Interviewer: The target is a cytoplasmic protein from Thermotogae, possibly just one domain of it, and the binder is a nanobody, numbered sequentially rather than by an antibody scheme.

The target sequence: MERVIVTIEASMEGTVDNFLLMRHRDVEYLKEALVTDDFERMMEIVKNLNNEGRCCGFDFIASIGTKLFAAASEKNKLAAEICVDLFSWYMTRIRTEVFGE

The starting nanobody: QVQLVESGGGLVQAGGSLRLSCAASGSISDVGVMGWYRQAPGKERELVAAIVNNRNTNYADSVKGRFTISRDNAKNTVYLQMNSLKPEDTAVYYCNFLQFRPSGGSFDEEDYWGKGTPVTVSS

In silico complex, binder last:
């Protein structure tokens, strides 16, 4: 079982904690949107994840956000389900480490 | 690099079964999506079944209950068991591996495809 280690600066710890908390909630909202085929809600949830993920050092989240946005814009439910599964998995595997500790 | 080799396709009568295999070799990551796509003549390629990170399986509605995707981690081989086959299942079946490999605090995305194995279901 492999953890995904992301190293952050101490000054960013609170910002990153909040970012990850919001992403955990995003996964739950995306699961709800999948049940109701609400593709517009999926797009709204992930529209800024590319930029926000990169800014906080989570390129995998940024990549997933881009893919999920594309899947939702095409109303491709199966592709969207796969992206949400990847996102959910990643969120259970993240461990942050503060640089210099 | 990853190489994918499909096998198990062929001709089968409606109601029959086939088992497709996709053997993966090379540098395999535990993070990714392994799956089967199919393309019928004159149609777009469609995802049939997938395993996300060796855990979650996903199926197209048209094959739920009839097809089962599985993986043998020791052999790095993904299987598609196709039961109760219908003429509508006639297509070329492609193995796909979308792999994510850690790279400097990020992931490199690698997308690999097999050459395809034809499946014909006659009535």
């Amino acid at each position: 079982m492999e953890r995904v280690i992301v190293t952050i600066e101490a000054s960013m710890e609170g910002t990153v904690d909040n970012f990850l908390l919001m992403r955990h909630r995003d996964v739950e909202y995306l699961k709800e949107a999948l049940v109701t085929d609400d593709f517009e809600r999926m797009m709204e949830i992930v529209k800024n994840l590319n930029n926000e993920g990169r800014c906080c050092g989570f390129d995998f989240i940024a990549s997933i956000g881009t893919k999920l946005f594309a899947a939702a814009s095409e109303k491709n439910k199966l592709a969207a389900e796969i992206c949400v599964d990847l996102f959910s998995w990643y969120m259970t595997r993240i461990r942050t480490e503060v640089f210099g500790e | 690099q990853v190489q994918l080799v499909e096998s198990g396709g062929g001709l089968v009568q409606a109601g029959g079964s086939l088992r497709l295999s996709c053997a993966a070799s090379g540098s395999i990551s535990d993070v990714g999506v392994m799956g089967w796509y199919r393309q019928a003549p004159g149609k777009e390629r469609e995802l049939v079944a997938a395993i996300v990170n060796n855990r979650n399986t996903n199926y197209a509605d048209s094959v739920k209950g009839r097809f089962t995707i599985s993986r043998d981690n020791a052999k790095n081989t993904v299987y598609l068991q196709m039961n109760s086959l219908k003429p509508e299942d006639t297509a070329v079946y492609y193995c796909n591996f979308l792999q994510f490999r850690p790279s400097g605090g990020s992931f490199d995305e690698e997308d690999y495809w097999g050459k395809g194995t034809p499946v014909t279901v006659s009535s």

What is the site like?

Designer: It is mostly helical, with a little strand and loop. Hydrophobic target residues such as Phe60, Ile82, Leu86 and Trp89 lie among charged ones, including Asp59, Lys67, Glu81, Asp85 and Arg93. All structures and binding effects here are predictions, not measurements, and may be mistaken.

Interviewer: Each variant is made from the baseline, the best design so far. Is lysine in place of Arg55, in the binder's CDR2, harmful or helpful?

Designer: Neither, the prediction suggests. Arg55 sits near the target's Arg93, positive against positive. Lysine makes no lasting target contact, but easing that encounter brings no evident gain, so arginine stays.

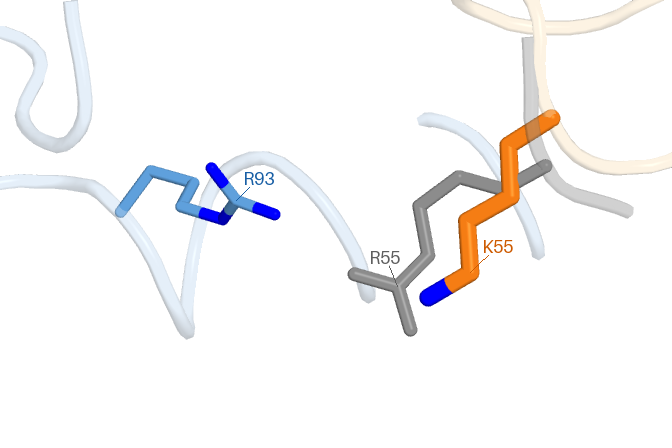
Lysine in place of Arg55 near the target's Arg93, with the old side chain gray, the new one orange and target residues blue. In every panel, a dashed line is a polar contact in that particular model; the text goes by what most predictions agree on, which may be fewer bonds.

Interviewer: Is the variant with leucine in place of Phe107, in CDR3, worse at binding than the baseline?

Designer: No, it is predicted to be equivalent. Both side chains rest against the target's Val4, Phe60 and Tyr90, so a hydrophobic group without a ring seems sufficient here. The baseline is unchanged.

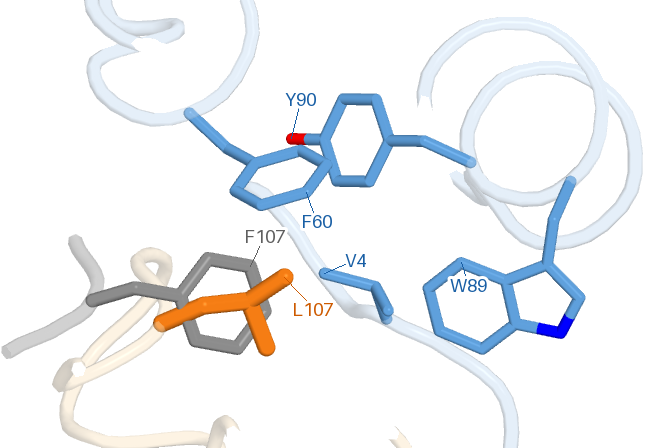
Leucine in place of Phe107, with the target's Val4, Phe60, Trp89 and Tyr90.

Interviewer: Might leucine in place of Phe100, glycine in place of Ser106 and tyrosine in place of Phe107, all in CDR3, be expected to weaken binding?

Designer: No; predicted binding is similar. Leu100 keeps the target's Phe60 but loses Leu86, and Gly106 gives up serine's contact with Asp59. Tyr107 holds the old contacts and adds Trp89. Losses and gains may cancel, and none of the mutations is carried forward.

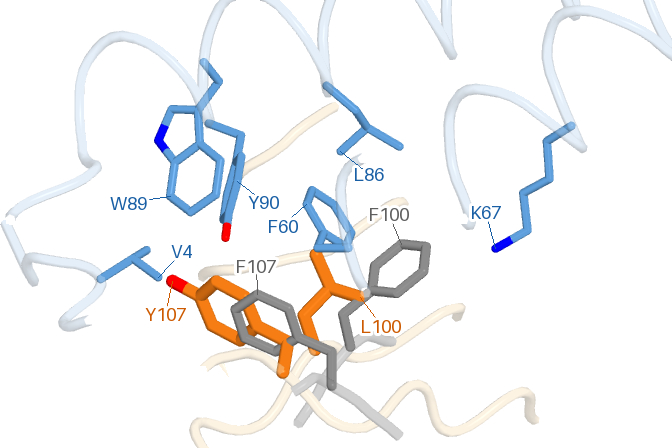
Tyrosine in place of Phe107 and leucine in place of Phe100, with the target's Val4, Phe60, Lys67, Leu86, Trp89 and Tyr90.

Interviewer: In CDR2, is it harmful or helpful to combine methionine in place of Ala50, serine in place of Asn53 and lysine in place of Arg55?

Designer: Harmful, according to the prediction, so the set is dropped. In the baseline, Ala50 grazes the target's Ile82 and Asn53 lies against Trp89. The variant has no reliable pose from which to read contacts. Lys55 is tolerated alone, which casts suspicion on the other two without separating them.

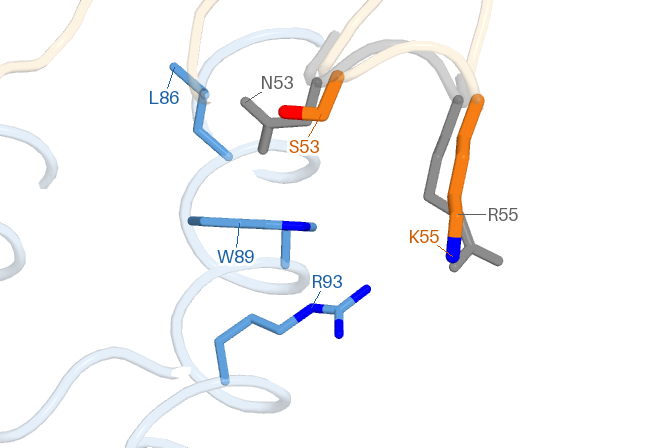
Serine in place of Asn53 and lysine in place of Arg55, laid onto the baseline pose near the target's Leu86, Trp89 and Arg93.

Interviewer: Does isoleucine in place of Val52, also in CDR2, make a worse binder?

Designer: No, the two are computed to be about equal. Each nestles against the target's Ile82, Asp85 and Leu86. The extra carbon apparently fits but reaches no new partner, and valine remains.

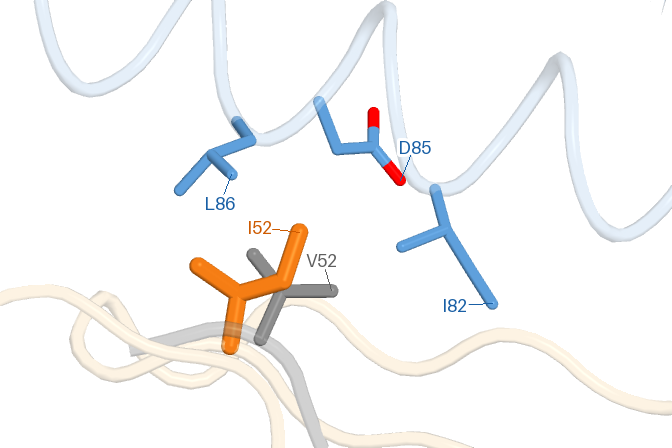
Isoleucine in place of Val52, with the target's Ile82, Asp85 and Leu86.

Interviewer: Might the variant with leucine in place of Ala50 bind more poorly?

Designer: Yes, poorer binding is expected, and alanine stays. Its light touch on the target's Ile82 might suggest a gap to fill, yet leucine leaves the model without a dependable pose. Together with the methionine variant, this hints that there is little room here.

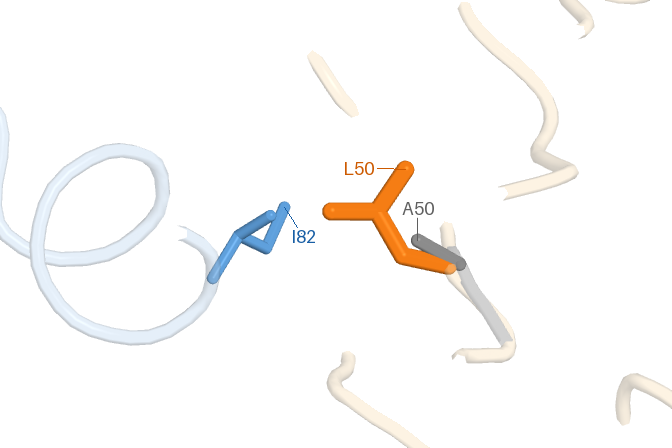
Leucine in place of Ala50, laid onto the baseline pose beside the target's Ile82.

Interviewer: Is lysine in place of Asn53 harmful or helpful?

Designer: Apparently harmful to predicted binding, so it is discarded. Asparagine leans on the target's Trp89, whereas the lysine variant cannot be placed with confidence. A long, charged side chain may suit that spot poorly, but there are no trustworthy contacts to confirm it.

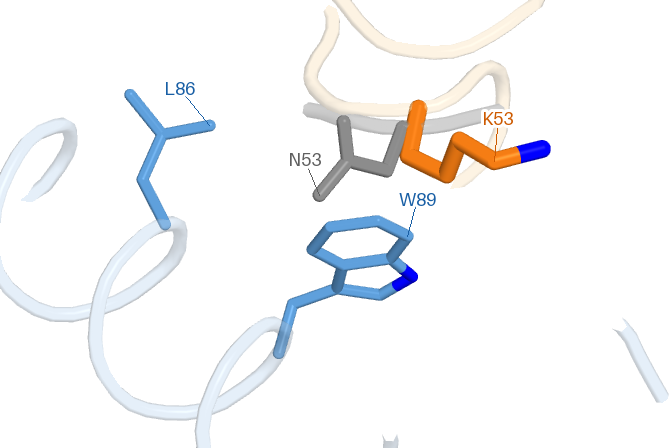
Lysine in place of Asn53, with the target's Leu86 and Trp89.

Interviewer: Take valine in place of Gly32 in CDR1, lysine in place of Val52 and lysine in place of Ser106. Is that variant worse than the baseline?

Designer: Yes, it is predicted to be worse, and its pose is uncertain. Originally Gly32 brushes the target's Leu86, Val52 meets Ile82, Asp85 and Leu86, and Ser106 touches Asp59. Burying a charge at position 52 could be costly, as could crowding position 32, but neither is isolated. All three mutations are left behind.

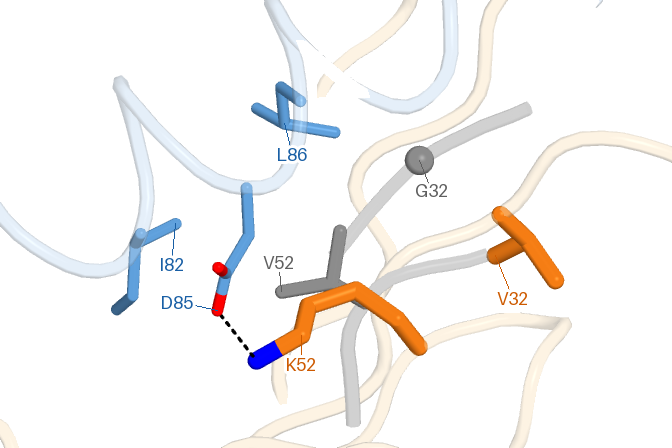
Lysine in place of Val52 and valine in place of Gly32, with the target's Ile82, Asp85 and Leu86.

Interviewer: Might isoleucine in place of the binder's Tyr59, in CDR2, weaken binding?

Designer: No; the model expects much the same. Either residue only skims the target's Leu78, so this position probably contributes little. Tyrosine is retained.

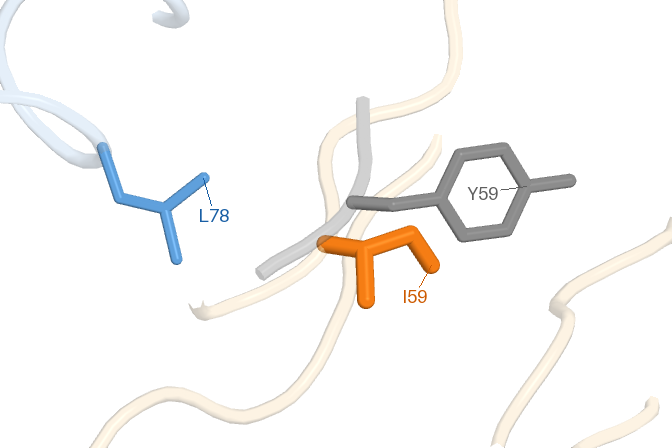
Isoleucine in place of Tyr59, beside the target's Leu78.

Interviewer: Does alanine in place of Pro102, in CDR3, harm or help?

Designer: Neither, as modelled. Proline has no steady partner on the target, and alanine just reaches Val4. Meanwhile the binder's Phe107 trades the target's Tyr90 for Asp59. The loop seems able to adjust with no net benefit, and the baseline stands.

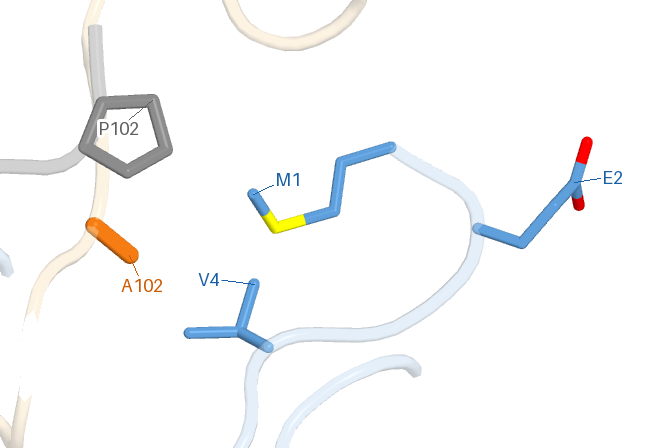
Alanine in place of Pro102, with the target's Met1, Glu2 and Val4.

Interviewer: Is the variant with threonine in place of Val52 a worse binder?

Designer: No, it is predicted to be comparable, although the pose moves. Threonine, shaped like valine but more polar, retains only a faint contact with the target's Asp85. The binder's Val33, Asn53 and Asn58 lose their packing against Leu86, Trp89 and Ile82 respectively. Asn58 gains a hydrogen bond to the target's Glu81, which may compensate. Valine is kept.

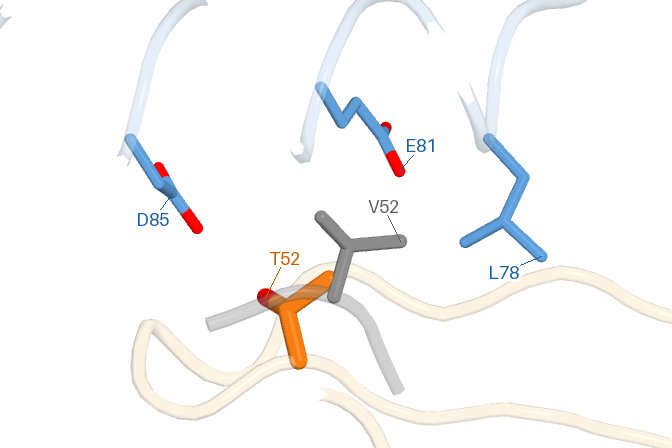
Threonine in place of Val52, with the old binder laid onto the new pose and the target's Leu78, Glu81 and Asp85.

Interviewer: Might arginine in place of Asn58, in CDR2, be expected to bind more poorly?

Designer: No; it is predicted to bind far better, and becomes the baseline. Asparagine touches the target's Ile82 and hydrogen-bonds to Asp85. Arginine packs along Glu81 and Ile82 and forms salt bridges with both Glu81 and Asp85. Those acids lie one helical turn apart, so a long side chain with a broad, positive tip can engage both, which probably explains the gain. The binder's Phe107 also picks up the target's Trp89.

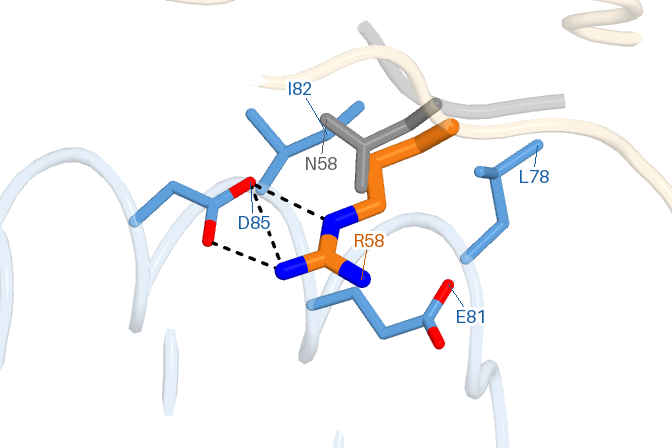
Arginine in place of Asn58, with the target's Leu78, Glu81, Ile82 and Asp85.

Interviewer: Is aspartate in place of Phe100 harmful or helpful?

Designer: Harmful, the model indicates, so phenylalanine stays. Its ring spans the target's Phe60 and Leu86, while aspartate keeps only Phe60. The pose shifts: the binder's Ala50 settles against Ile82, and Phe107 leaves Val4, Trp89 and Tyr90 for Ser63. The earlier variant containing Leu100 also loses Leu86 without an overall penalty, so the likelier problem is a charge against a hydrophobic surface.

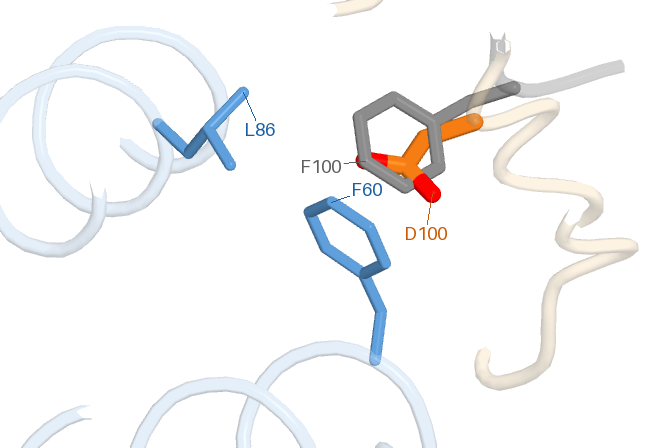
Aspartate in place of Phe100, with the target's Phe60 and Leu86.

Interviewer: Is the variant with phenylalanine in place of Asn53 worse than the baseline?

Designer: Yes, its predicted binding is weaker, and it is set aside. The ring keeps the target's Trp89 and adds Leu86, but the binder's Val33 and Val52 both lose Leu86, and Arg58 loses Ile82. Bulk here seems to displace the neighbors, which would fit the lysine result too.

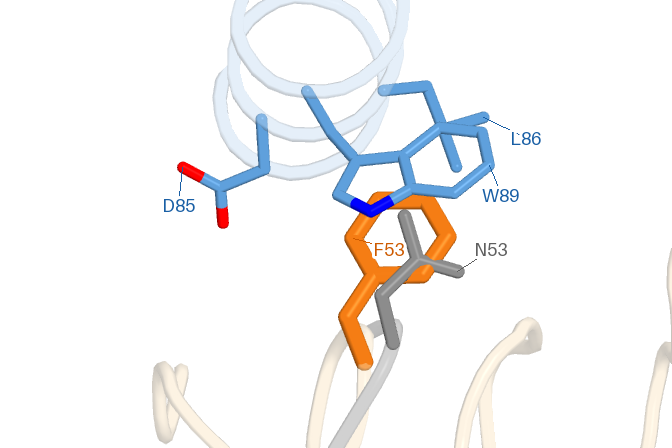
Phenylalanine in place of Asn53, with the target's Asp85, Leu86 and Trp89.

Interviewer: Might leucine in place of Asn56, in CDR2, bind less well?

Designer: No; similar binding is expected. Both residues lie against the target's Asp85, though the binder's Phe107 lets go of Trp89 in the variant. A greasy side chain presumably has little to gain beside an acid, and asparagine remains.

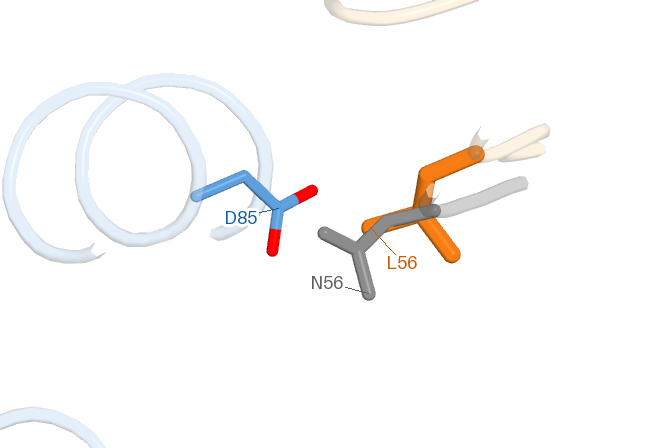
Leucine in place of Asn56, beside the target's Asp85.

Interviewer: Is tyrosine in place of Val52 harmful or helpful?

Designer: Very harmful, by the prediction, so it is not adopted. Tyrosine touches and hydrogen-bonds to the target's Asp85 but gives up Ile82 and Leu86. The binder's Val33, Asn53 and Asn56 lose Ile82, Trp89 and Asp85 respectively. Its Leu47 gains Ile82, but its Asp30 approaches the target's Glu2, another negative charge. Since isoleucine and threonine are tolerated, the ring is probably too large, and a hydrogen bond does not make up for that.

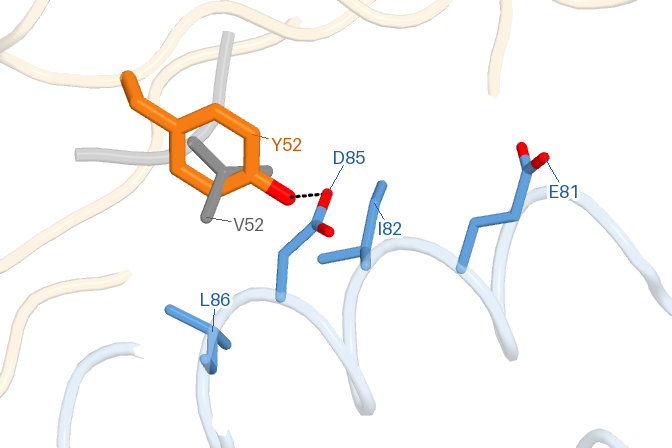
Tyrosine in place of Val52, with the target's Glu81, Ile82, Asp85 and Leu86.

Interviewer: Does isoleucine in place of Val33, in CDR1, give a worse binder?

Designer: No, a better one is predicted, and it becomes the baseline. Both residues contact the target's Ile82 and Leu86, so the visible changes are in CDR3. There Pro102 gains the target's Val4, Gly105 makes a backbone-to-backbone hydrogen bond with Asp59, and Phe107 moves from Val4, Trp89 and Tyr90 to Asp59. Isoleucine may fit more snugly, but its own contacts do not explain the improvement.

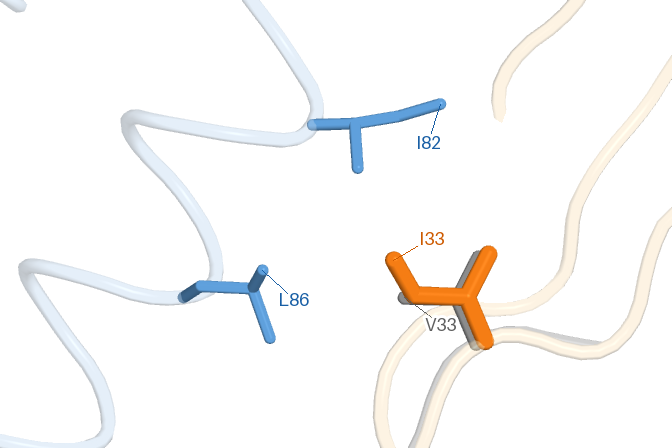
Isoleucine in place of Val33, with the target's Ile82 and Leu86.

Interviewer: Might threonine in place of Asn53, phenylalanine in place of Pro102 and tyrosine in place of Phe107 together weaken binding?

Designer: No; stronger binding is expected, and all three enter the baseline. Compact Thr53 preserves the contact with the target's Trp89. Pro102 by now lies against Val4, Trp89 and Tyr90, and phenylalanine extends that to Phe60, joining an aromatic cluster. Tyr107 keeps the target's Asp59, Phe60 and Ser63 and adds a hydrogen bond to Ser63, as its hydroxyl allows. Each could contribute, but the credit cannot be divided.

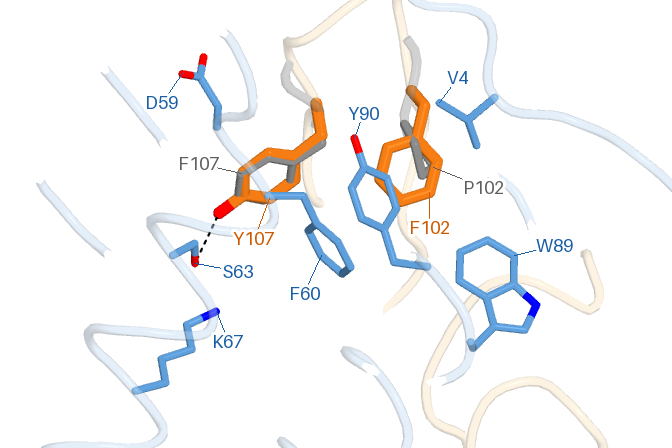
Phenylalanine in place of Pro102 and tyrosine in place of Phe107, with the target's Val4, Asp59, Phe60, Ser63, Lys67, Trp89 and Tyr90.

Interviewer: Is valine in place of Ile33, restoring the original residue, harmful or helpful?

Designer: Neither, on the computed evidence. Valine covers the target's Ile82 and Leu86 just as isoleucine does. The earlier advantage may depend on the surrounding residues, which have since changed. Isoleucine stays.

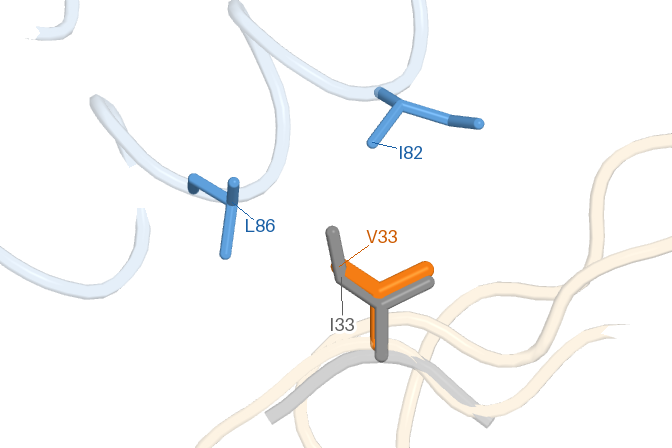
Valine in place of Ile33, with the target's Ile82 and Leu86.

Interviewer: Which design comes out best overall?

Designer: The one carrying Ile33, Thr53, Arg58, Phe102 and Tyr107. It is predicted to bind far better than the starting nanobody, with a confidently modelled interface.

Its sequence: QVQLVESGGGLVQAGGSLRLSCAASGSISDVGIMGWYRQAPGKERELVAAIVTNRNTRYADSVKGRFTISRDNAKNTVYLQMNSLKPEDTAVYYCNFLQFRFSGGSYDEEDYWGKGTPVTVSS

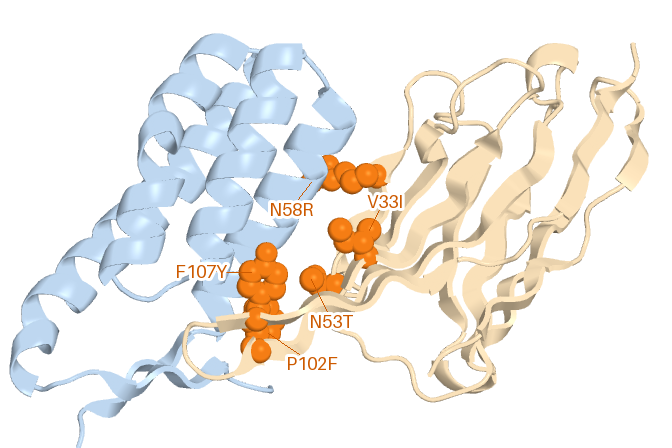
The final complex, with the target pale blue, the binder pale orange and side chains that differ from the start shown as orange spheres.

Interviewer: What does this target want from a binder?

Designer: Most clearly, the predictions favor arginine at binder position 58, bridging the target's Glu81 and Asp85. Beside it, they favor valine or isoleucine at 33 and 52 against Ile82 and Leu86, alanine at 50, and a compact residue at 53, which shares Trp89 with the binder's Val31.

In CDR3, they favor a hydrophobic residue at 100, over the target's Phe60 and Leu86. Phe102 on the aromatic patch and Tyr107 beside Ser63 are supported only as a set with Thr53. The binder's Gly105 and Ser106 hydrogen-bond to the target's Asp59, and its Glu109 pairs with Lys67, though their individual worth is untested.

Positions 55, 56 and 59 of the binder look indifferent to the mutations tried. The predictions argue against a negative charge at 100 and against bulky side chains at 50, 52 and 53, where a new contact can come at the cost of the packing around it.